Designing a Minibinder Against an Archaeal DNA-Binding Protein

The binder covers a helical surface of an archaeal DNA-binding protein, where leucine, isoleucine and methionine side chains lie among charged and polar ones. All structures and changes in binding described here are computed predictions, and none has been confirmed by measurement.

Target sequence: MSLDPLDELLYRYRLATQHLSRSERLYSLGDWAGAVQFAQLAIENFAKALIALYEIPTWSHDPSSQLLRLMERFPEELRSMVSEIAEAAREVASEHGRSTYGEPSMRLTPAEIYTKQDAQRILNLARRIHRIIRMVFEQLNVHI

Starting binder, 66 residues: QSDAEFLKGLNFYVILNNEELYDLYERYMKTRTEEDLQAFRKLYEKVYAEARAAAGDGGDLNLVPQ

The predicted pose of the binder on its target:
Amino acid sequence: MSLDPLDELLYRYRLATQHLSRSERLYSLGDWAGAVQFAQLAIENFAKALIALYEIPTWSHDPSSQLLRLMERFPEELRSMVSEIAEAAREVASEHGRSTYGEPSMRLTPAEIYTKQDAQRILNLARRIHRIIRMVFEQLNVHI
Amino acid sequence: QSDAEFLKGLNFYVILNNEELYDLYERYMKTRTEEDLQAFRKLYEKVYAEARAAAGDGGDLNLVPQ
């Protein structure tokens, strides 16, 4: 095996927490688009950390279908929490493009389309997903 | 009910939906001390009973706040 699943999982988890920290800082500075951008990347990489237990994560900014295919590999008592992570990843996937490019067809930049309320909602979702994945990893005896 | 049986029967959404309870759970999982377990258990049993009463007989405790 050329890659250690635990090494990939730990990399994805560290990457996700660093993105979440950056989202927090940008939110505190009033950079709503930046806060959304990094909250989306946090959620995406939290989902990929779970995928890494069983497969090499997809390149996609929406790993939800890959994670959902793996659902039966997880203990039954954890599946609703894993499903919540997958659903969050799907929900925010379109924010990757919007937070990077805005609405190009309307010649609008990300700063012109994101509000504080948008950023707060997505950041709060990323915070919740972080709490969920910590609990999932504790139950799986994955030491992060 | 023993501590081991208590821990095995935890409802994760009851914990996730209460920030104080989540913090006590995390503290116990880190320290594994009897003091932290009993602090967590005391609050958990209270919050669980409240959630159970609010959900009614046979209600679902896997609510996800957004």

At the outset, the binder's second helix sets Phe12, Tyr13, Ile15 and Leu16 against a patch that includes target Leu78, Met81, Ile132 and Met135. Its third helix contributes Tyr22, Tyr25, Glu26 and Met29, which meet the target between Arg131 and Gln139. Every mutation is made in the binder, and each trial builds on, and is compared with, the running best.

Trial 1. Provided Y22R is present, the binder's hold on the target is predicted to loosen greatly. Tyr22, in the third helix, lies against target Arg131 and Met135 and hydrogen-bonds to the Arg131 backbone. The variant has no reliable bound arrangement, plausibly because it gives up the ring and brings a positive charge near target Arg131 and Arg134. The starting design stays the running best.

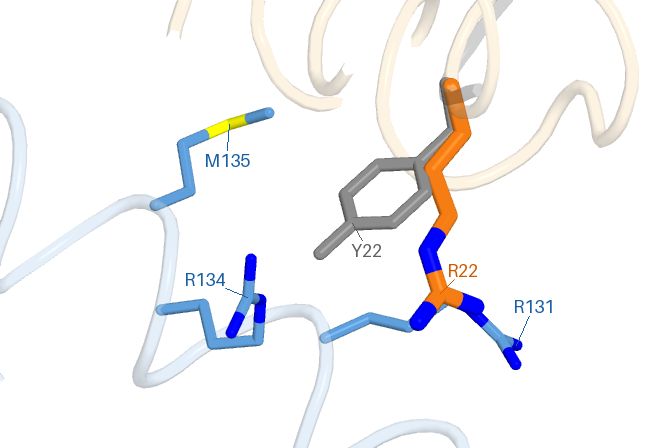
Y22R overlaid on the earlier pose, with the old side chain gray, the new one orange, and target Arg131, Arg134 and Met135 blue. The close-ups each come from a single predicted structure, whose polar contacts are dashed; the text follows the consensus of the predictions, so the two can differ.

Trial 2. The variant with N11H and P65V shows improved predicted binding. Both positions are in loops: residue 11 makes no lasting contact in either form, and valine loses the grazing contact of Pro65 with target Arg128. Elsewhere, binder Glu19 gains a salt bridge to target Arg131. Any benefit seems indirect and cannot be assigned to either mutation. Both are carried forward.

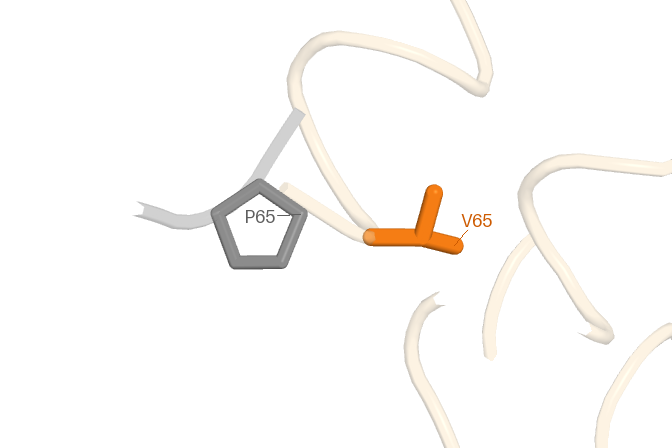
P65V, with the old binder overlaid on the new pose and no target residue near enough to draw.

Trial 3. Given N62S, the model expects sharply diminished binding. Neither asparagine nor serine at this loop position steadily touches the target, yet the binder shifts and its Glu19 loses the bridge to target Arg131. The local contacts do not explain so large an effect, and the mutation is dropped.

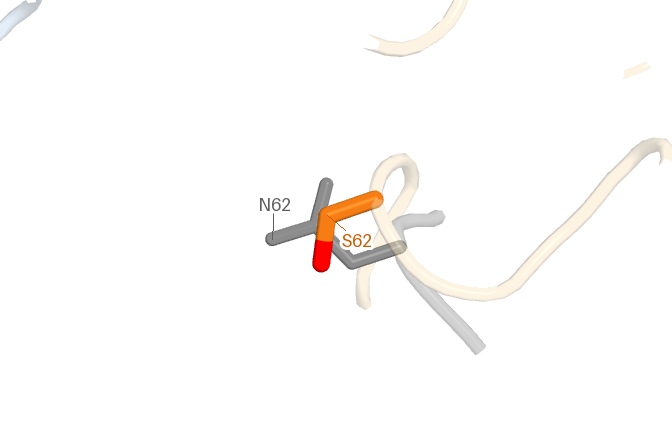
N62S, with no target residue within drawing range.

Trial 4. The change is Y22G, and the computed verdict is strongly destabilizing for binding. Glycine retains neither the tyrosine's packing on target Arg131 and Met135 nor its hydrogen bond, and the binder adopts a different pose. Since no charge is introduced, losing the tyrosine appears costly in itself, though glycine may also weaken the helix. Tyr22 stays.

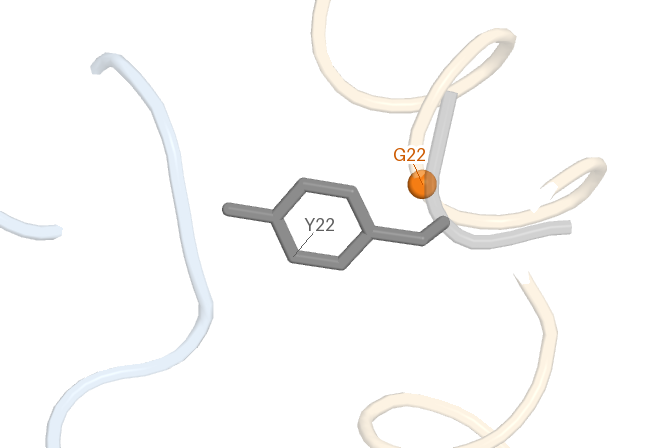
Y22G, with the old binder overlaid on the new pose and no target residue nearby to draw.

Trial 5. Against the target, F12P, Y13M and E34P make for a far worse predicted binder, with no dependable pose. Phe12 had rested on target Leu78, Met81, Met135 and Gln139, while Tyr13 had covered target Ser80 and Met81 and hydrogen-bonded to Glu84 and the Ser80 backbone. Glu34, in the fourth helix, had no stable contact. Removing two interface rings and placing two prolines in helices could each do harm. None is kept.

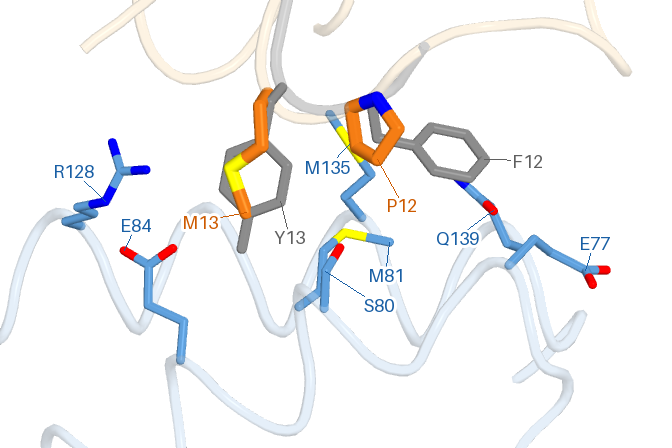
F12P and Y13M beside target residues including Ser80, Met81, Glu84 and Met135.

Trial 6. With F12Y, E19L and E26R present, the modelled hold loosens severely, and the binder cannot be placed with confidence. Tyrosine adds a hydroxyl in the largely nonpolar site of Phe12, leucine removes the Glu19 bridge to target Arg131, and arginine puts a positive charge where Glu26 brushed target Arg134. Their shares cannot be separated, and the set is discarded.

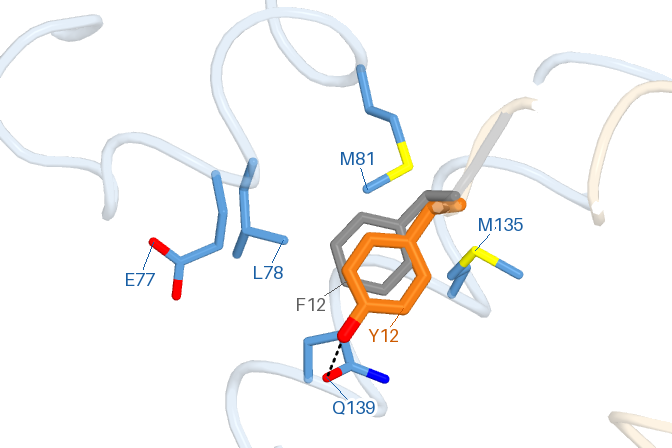
F12Y with target Glu77, Leu78, Met81, Met135 and Gln139.

Trial 7. The F12E variant shows greatly reduced predicted binding and no credible pose. This single mutation isolates position 12. A carboxylate is a poor substitute for a ring among target Leu78, Met81 and Met135, probably because it covers less surface and is costly to remove from water. Phe12 is retained.

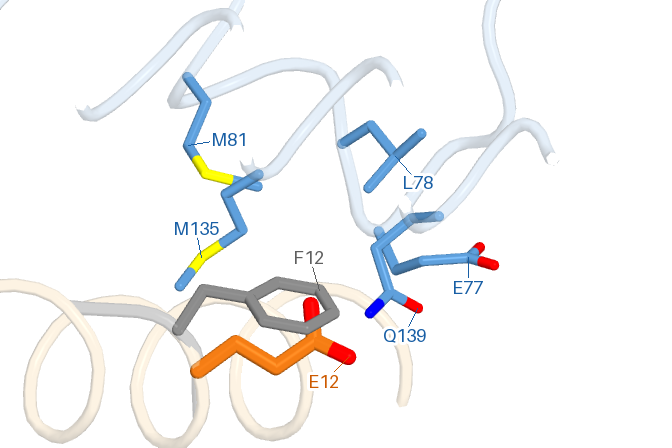
F12E overlaid on the earlier pose, near target Glu77, Leu78, Met81, Met135 and Gln139.

Trial 8. Given F12Y, I15M and L16A, the model expects much weaker binding and finds no trustworthy pose. Besides altering Phe12, the trial replaces Ile15, which touches target Met135, and Leu16, which nestles among target Met81, Arg131, Ile132 and Met135. Alanine would likely leave a cavity there. Both variants containing F12Y fare badly, but neither tests it alone. The running best is unchanged.

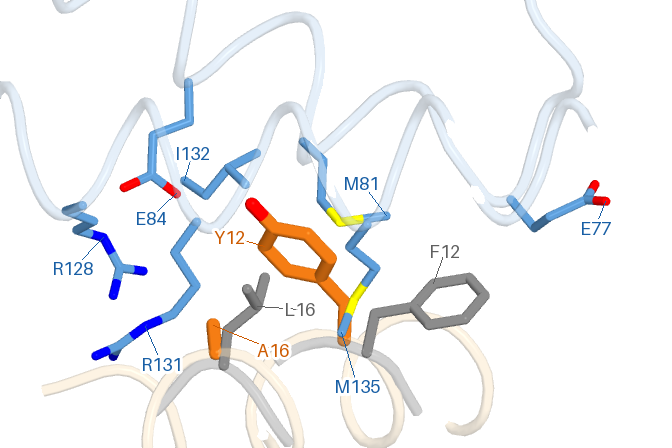
F12Y and L16A overlaid on the earlier pose, with target residues including Met81, Arg131, Ile132 and Met135.

Trial 9. The pair Y13T and E26W is computed to be strongly destabilizing for binding. Threonine loses all of Tyr13's contacts with target Ser80, Met81 and Glu84, presumably for lack of reach. Tryptophan covers target Arg134 and Glu138, where Glu26 only grazed the former, but binder Leu16 leaves target Met135 and the Glu19 bridge disappears. The added packing apparently cannot offset these losses, and neither mutation is adopted.

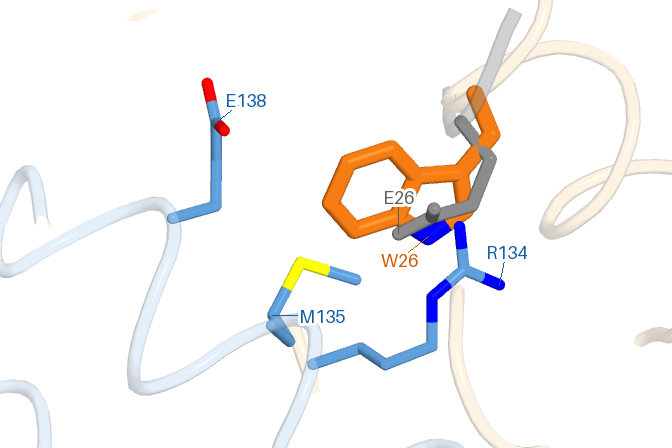
E26W with target Arg134, Met135 and Glu138.

Trial 10. Against the target, A4E makes for a better predicted binder. Position 4, in the first helix, has no persistent target contact before or after, but binder Tyr25 gains a hydrogen bond to target Glu138. Glutamate near a helix's amino terminus can stabilize it, so the effect may be indirect, although the contacts do not establish this. A4E joins the running best.

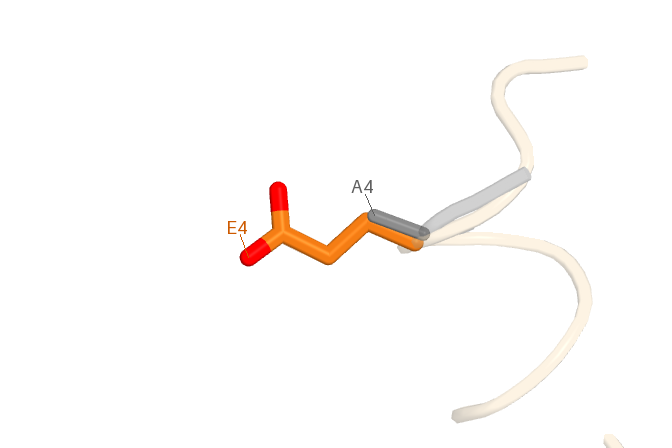
A4E, with no target residue close enough to show.

Trial 11. Provided E19V is present, predicted binding holds about level. In the running best, Glu19 of the third helix no longer keeps a steady bridge to target Arg131, and valine makes no contact either. The charge therefore seems dispensable in this background. Glu19 remains.

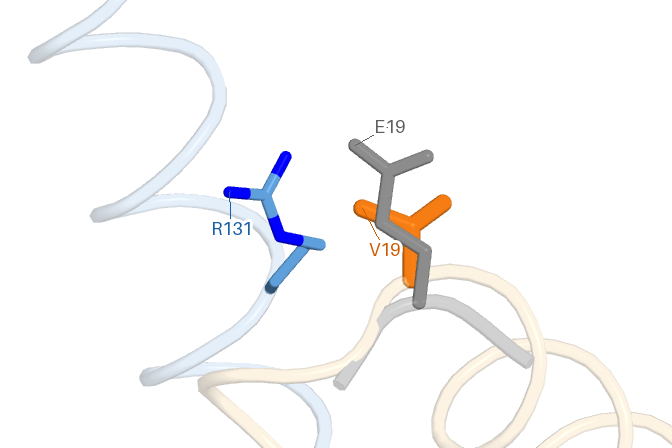
E19V beside target Arg131.

Trial 12. The variant with E4A, H11N and V47A shows reduced predicted binding. It reverses two accepted mutations and shortens a fourth-helix side chain. None of these positions steadily touches the target, yet binder Phe12 loses a contact with target Glu77, and Tyr25 its bond to target Glu138. The latter bond arrived with Glu4, which fits a role for that residue without isolating it here. The variant is set aside.

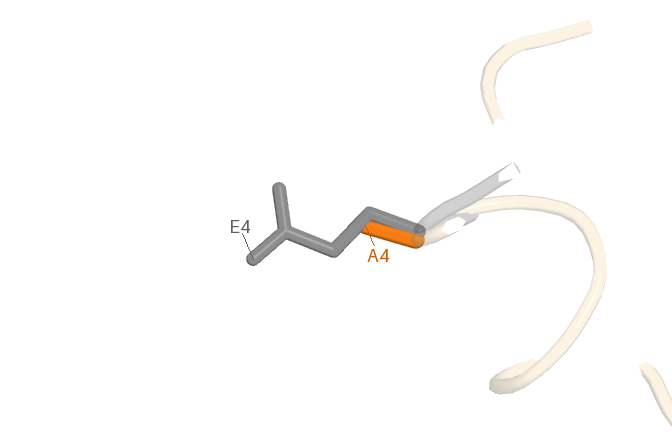
E4A, with no target residue in drawing range.

Trial 13. Given Y13Q, Y22F and K30R, expected binding is greatly diminished. Gln13 hydrogen-bonds to target Glu84 and Arg128 but abandons Ser80 and Met81. Phe22 rests on target Arg131, Arg134 and Met135 but lacks the hydroxyl for the backbone bond, while position 30 stays out of contact. Binder Leu16 gains a backbone bond to target Arg131, but Phe12 loses target Glu77 and Leu78, and Tyr25 loses Glu138. Each replacement seems to supply only part of what a tyrosine does, and all three mutations are dropped.

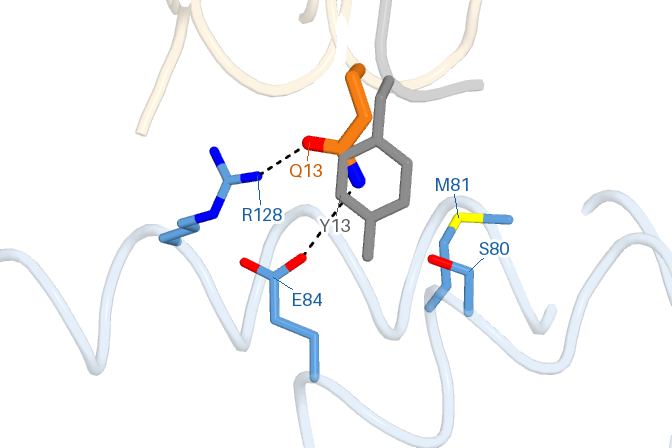
Y13Q with target Ser80, Met81, Glu84 and Arg128.

Trial 14. The combination of E19L, L24A and N62S is computed to be stabilizing for binding. Leu19 lies against target Arg131, a contact Val19 did not make, perhaps because leucine's extra length reaches the arginine's nonpolar stem. Position 24, in the third helix, makes no contact either way, and Ser62 loses a faint touch on target Ser80. The new packing is a plausible cause, though it is not isolated. E19L and N62S both appeared in much poorer variants, so context evidently matters. All three are carried forward.

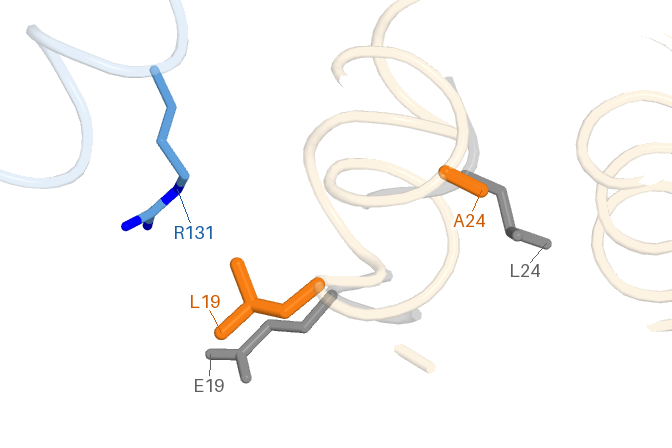
E19L and L24A, with target Arg131.

Trial 15. Against the target, I15V, L16F and M29D make for a far worse predicted binder, with no convincing pose. Valine shortens the side chain touching target Met135, and phenylalanine may crowd the site that Leu16 fills among target Met81, Arg131, Ile132 and Met135. Aspartate brings a like charge to where Met29 lay on target Glu138. Any of these could contribute, and none is retained.

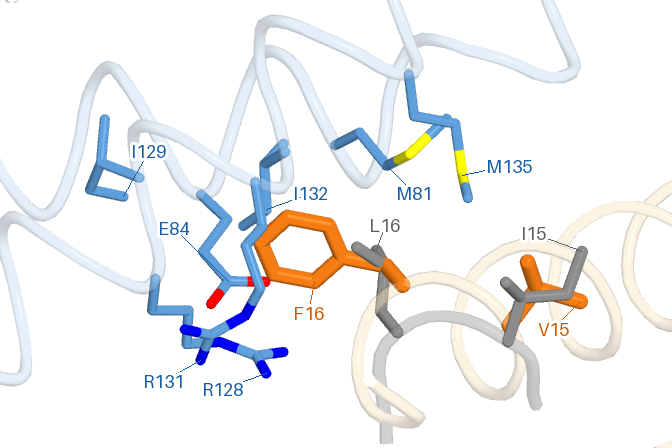
L16F and I15V overlaid on the earlier pose, with target residues including Met81, Arg131, Ile132 and Met135.

Trial 16. Provided Y22W is present, the hold is predicted to loosen. Tryptophan covers target Arg131, Arg134 and Met135 but forfeits the bond to the Arg131 backbone. Binder Arg32 gains a salt bridge to target Glu138, and Glu26 no longer sits near that like charge. However, Tyr25 loses its bond to Glu138, and Glu26 its packing on target Arg134. The penalty is milder than with arginine or glycine, suggesting that a ring supplies part of what this site needs and the hydroxyl more. Tyr22 stays.

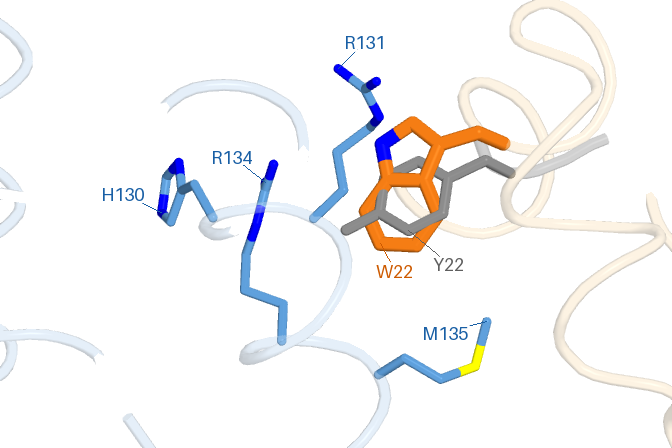
Y22W with target His130, Arg131, Arg134 and Met135.

The best design overall is that of trial 14, carrying A4E, N11H, E19L, L24A, N62S and P65V. It is predicted to bind far better than the starting design, with a confidently modelled interface.

Final binder: QSDEEFLKGLHFYVILNNLELYDAYERYMKTRTEEDLQAFRKLYEKVYAEARAAAGDGGDLSLVVQ

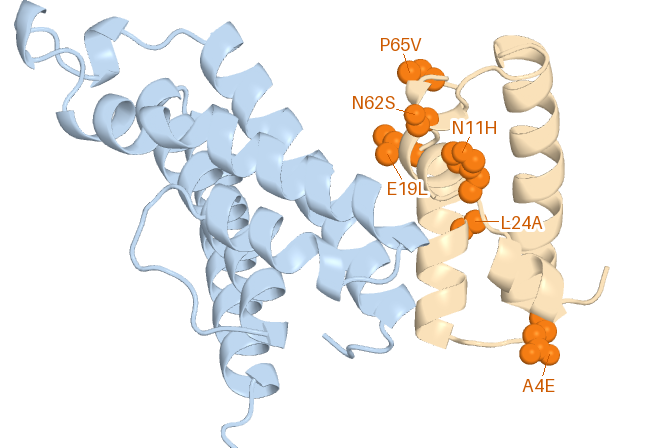
The final complex, with the target pale blue, the binder pale orange and side chains differing from the start as orange spheres.

The predictions favor a nonpolar centre over target Met81 and Met135, formed by binder Phe12, Ile15 and Leu16 and flanked by tyrosines that both pack and hydrogen-bond. Tyr13 serves target Ser80 and Glu84, Tyr22 the Arg131 backbone, and Tyr25 Glu138 and Gln139. The evidence is most direct for Phe12 and Tyr22, since positions 13, 15 and 16 change only in combinations and Tyr25 is never varied. At the rim, the favored design pairs binder Asn17 with target Arg128, Leu19 with Arg131, Glu26 with Arg134, and Met29 with Glu138.

The predictions argue against a charge at position 12 and against replacing Tyr22, and more tentatively against resizing Leu16, shortening Tyr13, putting proline in helices or bringing like charges together. Every accepted step leaves the central residues intact and changes the rim or positions outside the interface, where a mutation's predicted effect can depend on those that accompany it.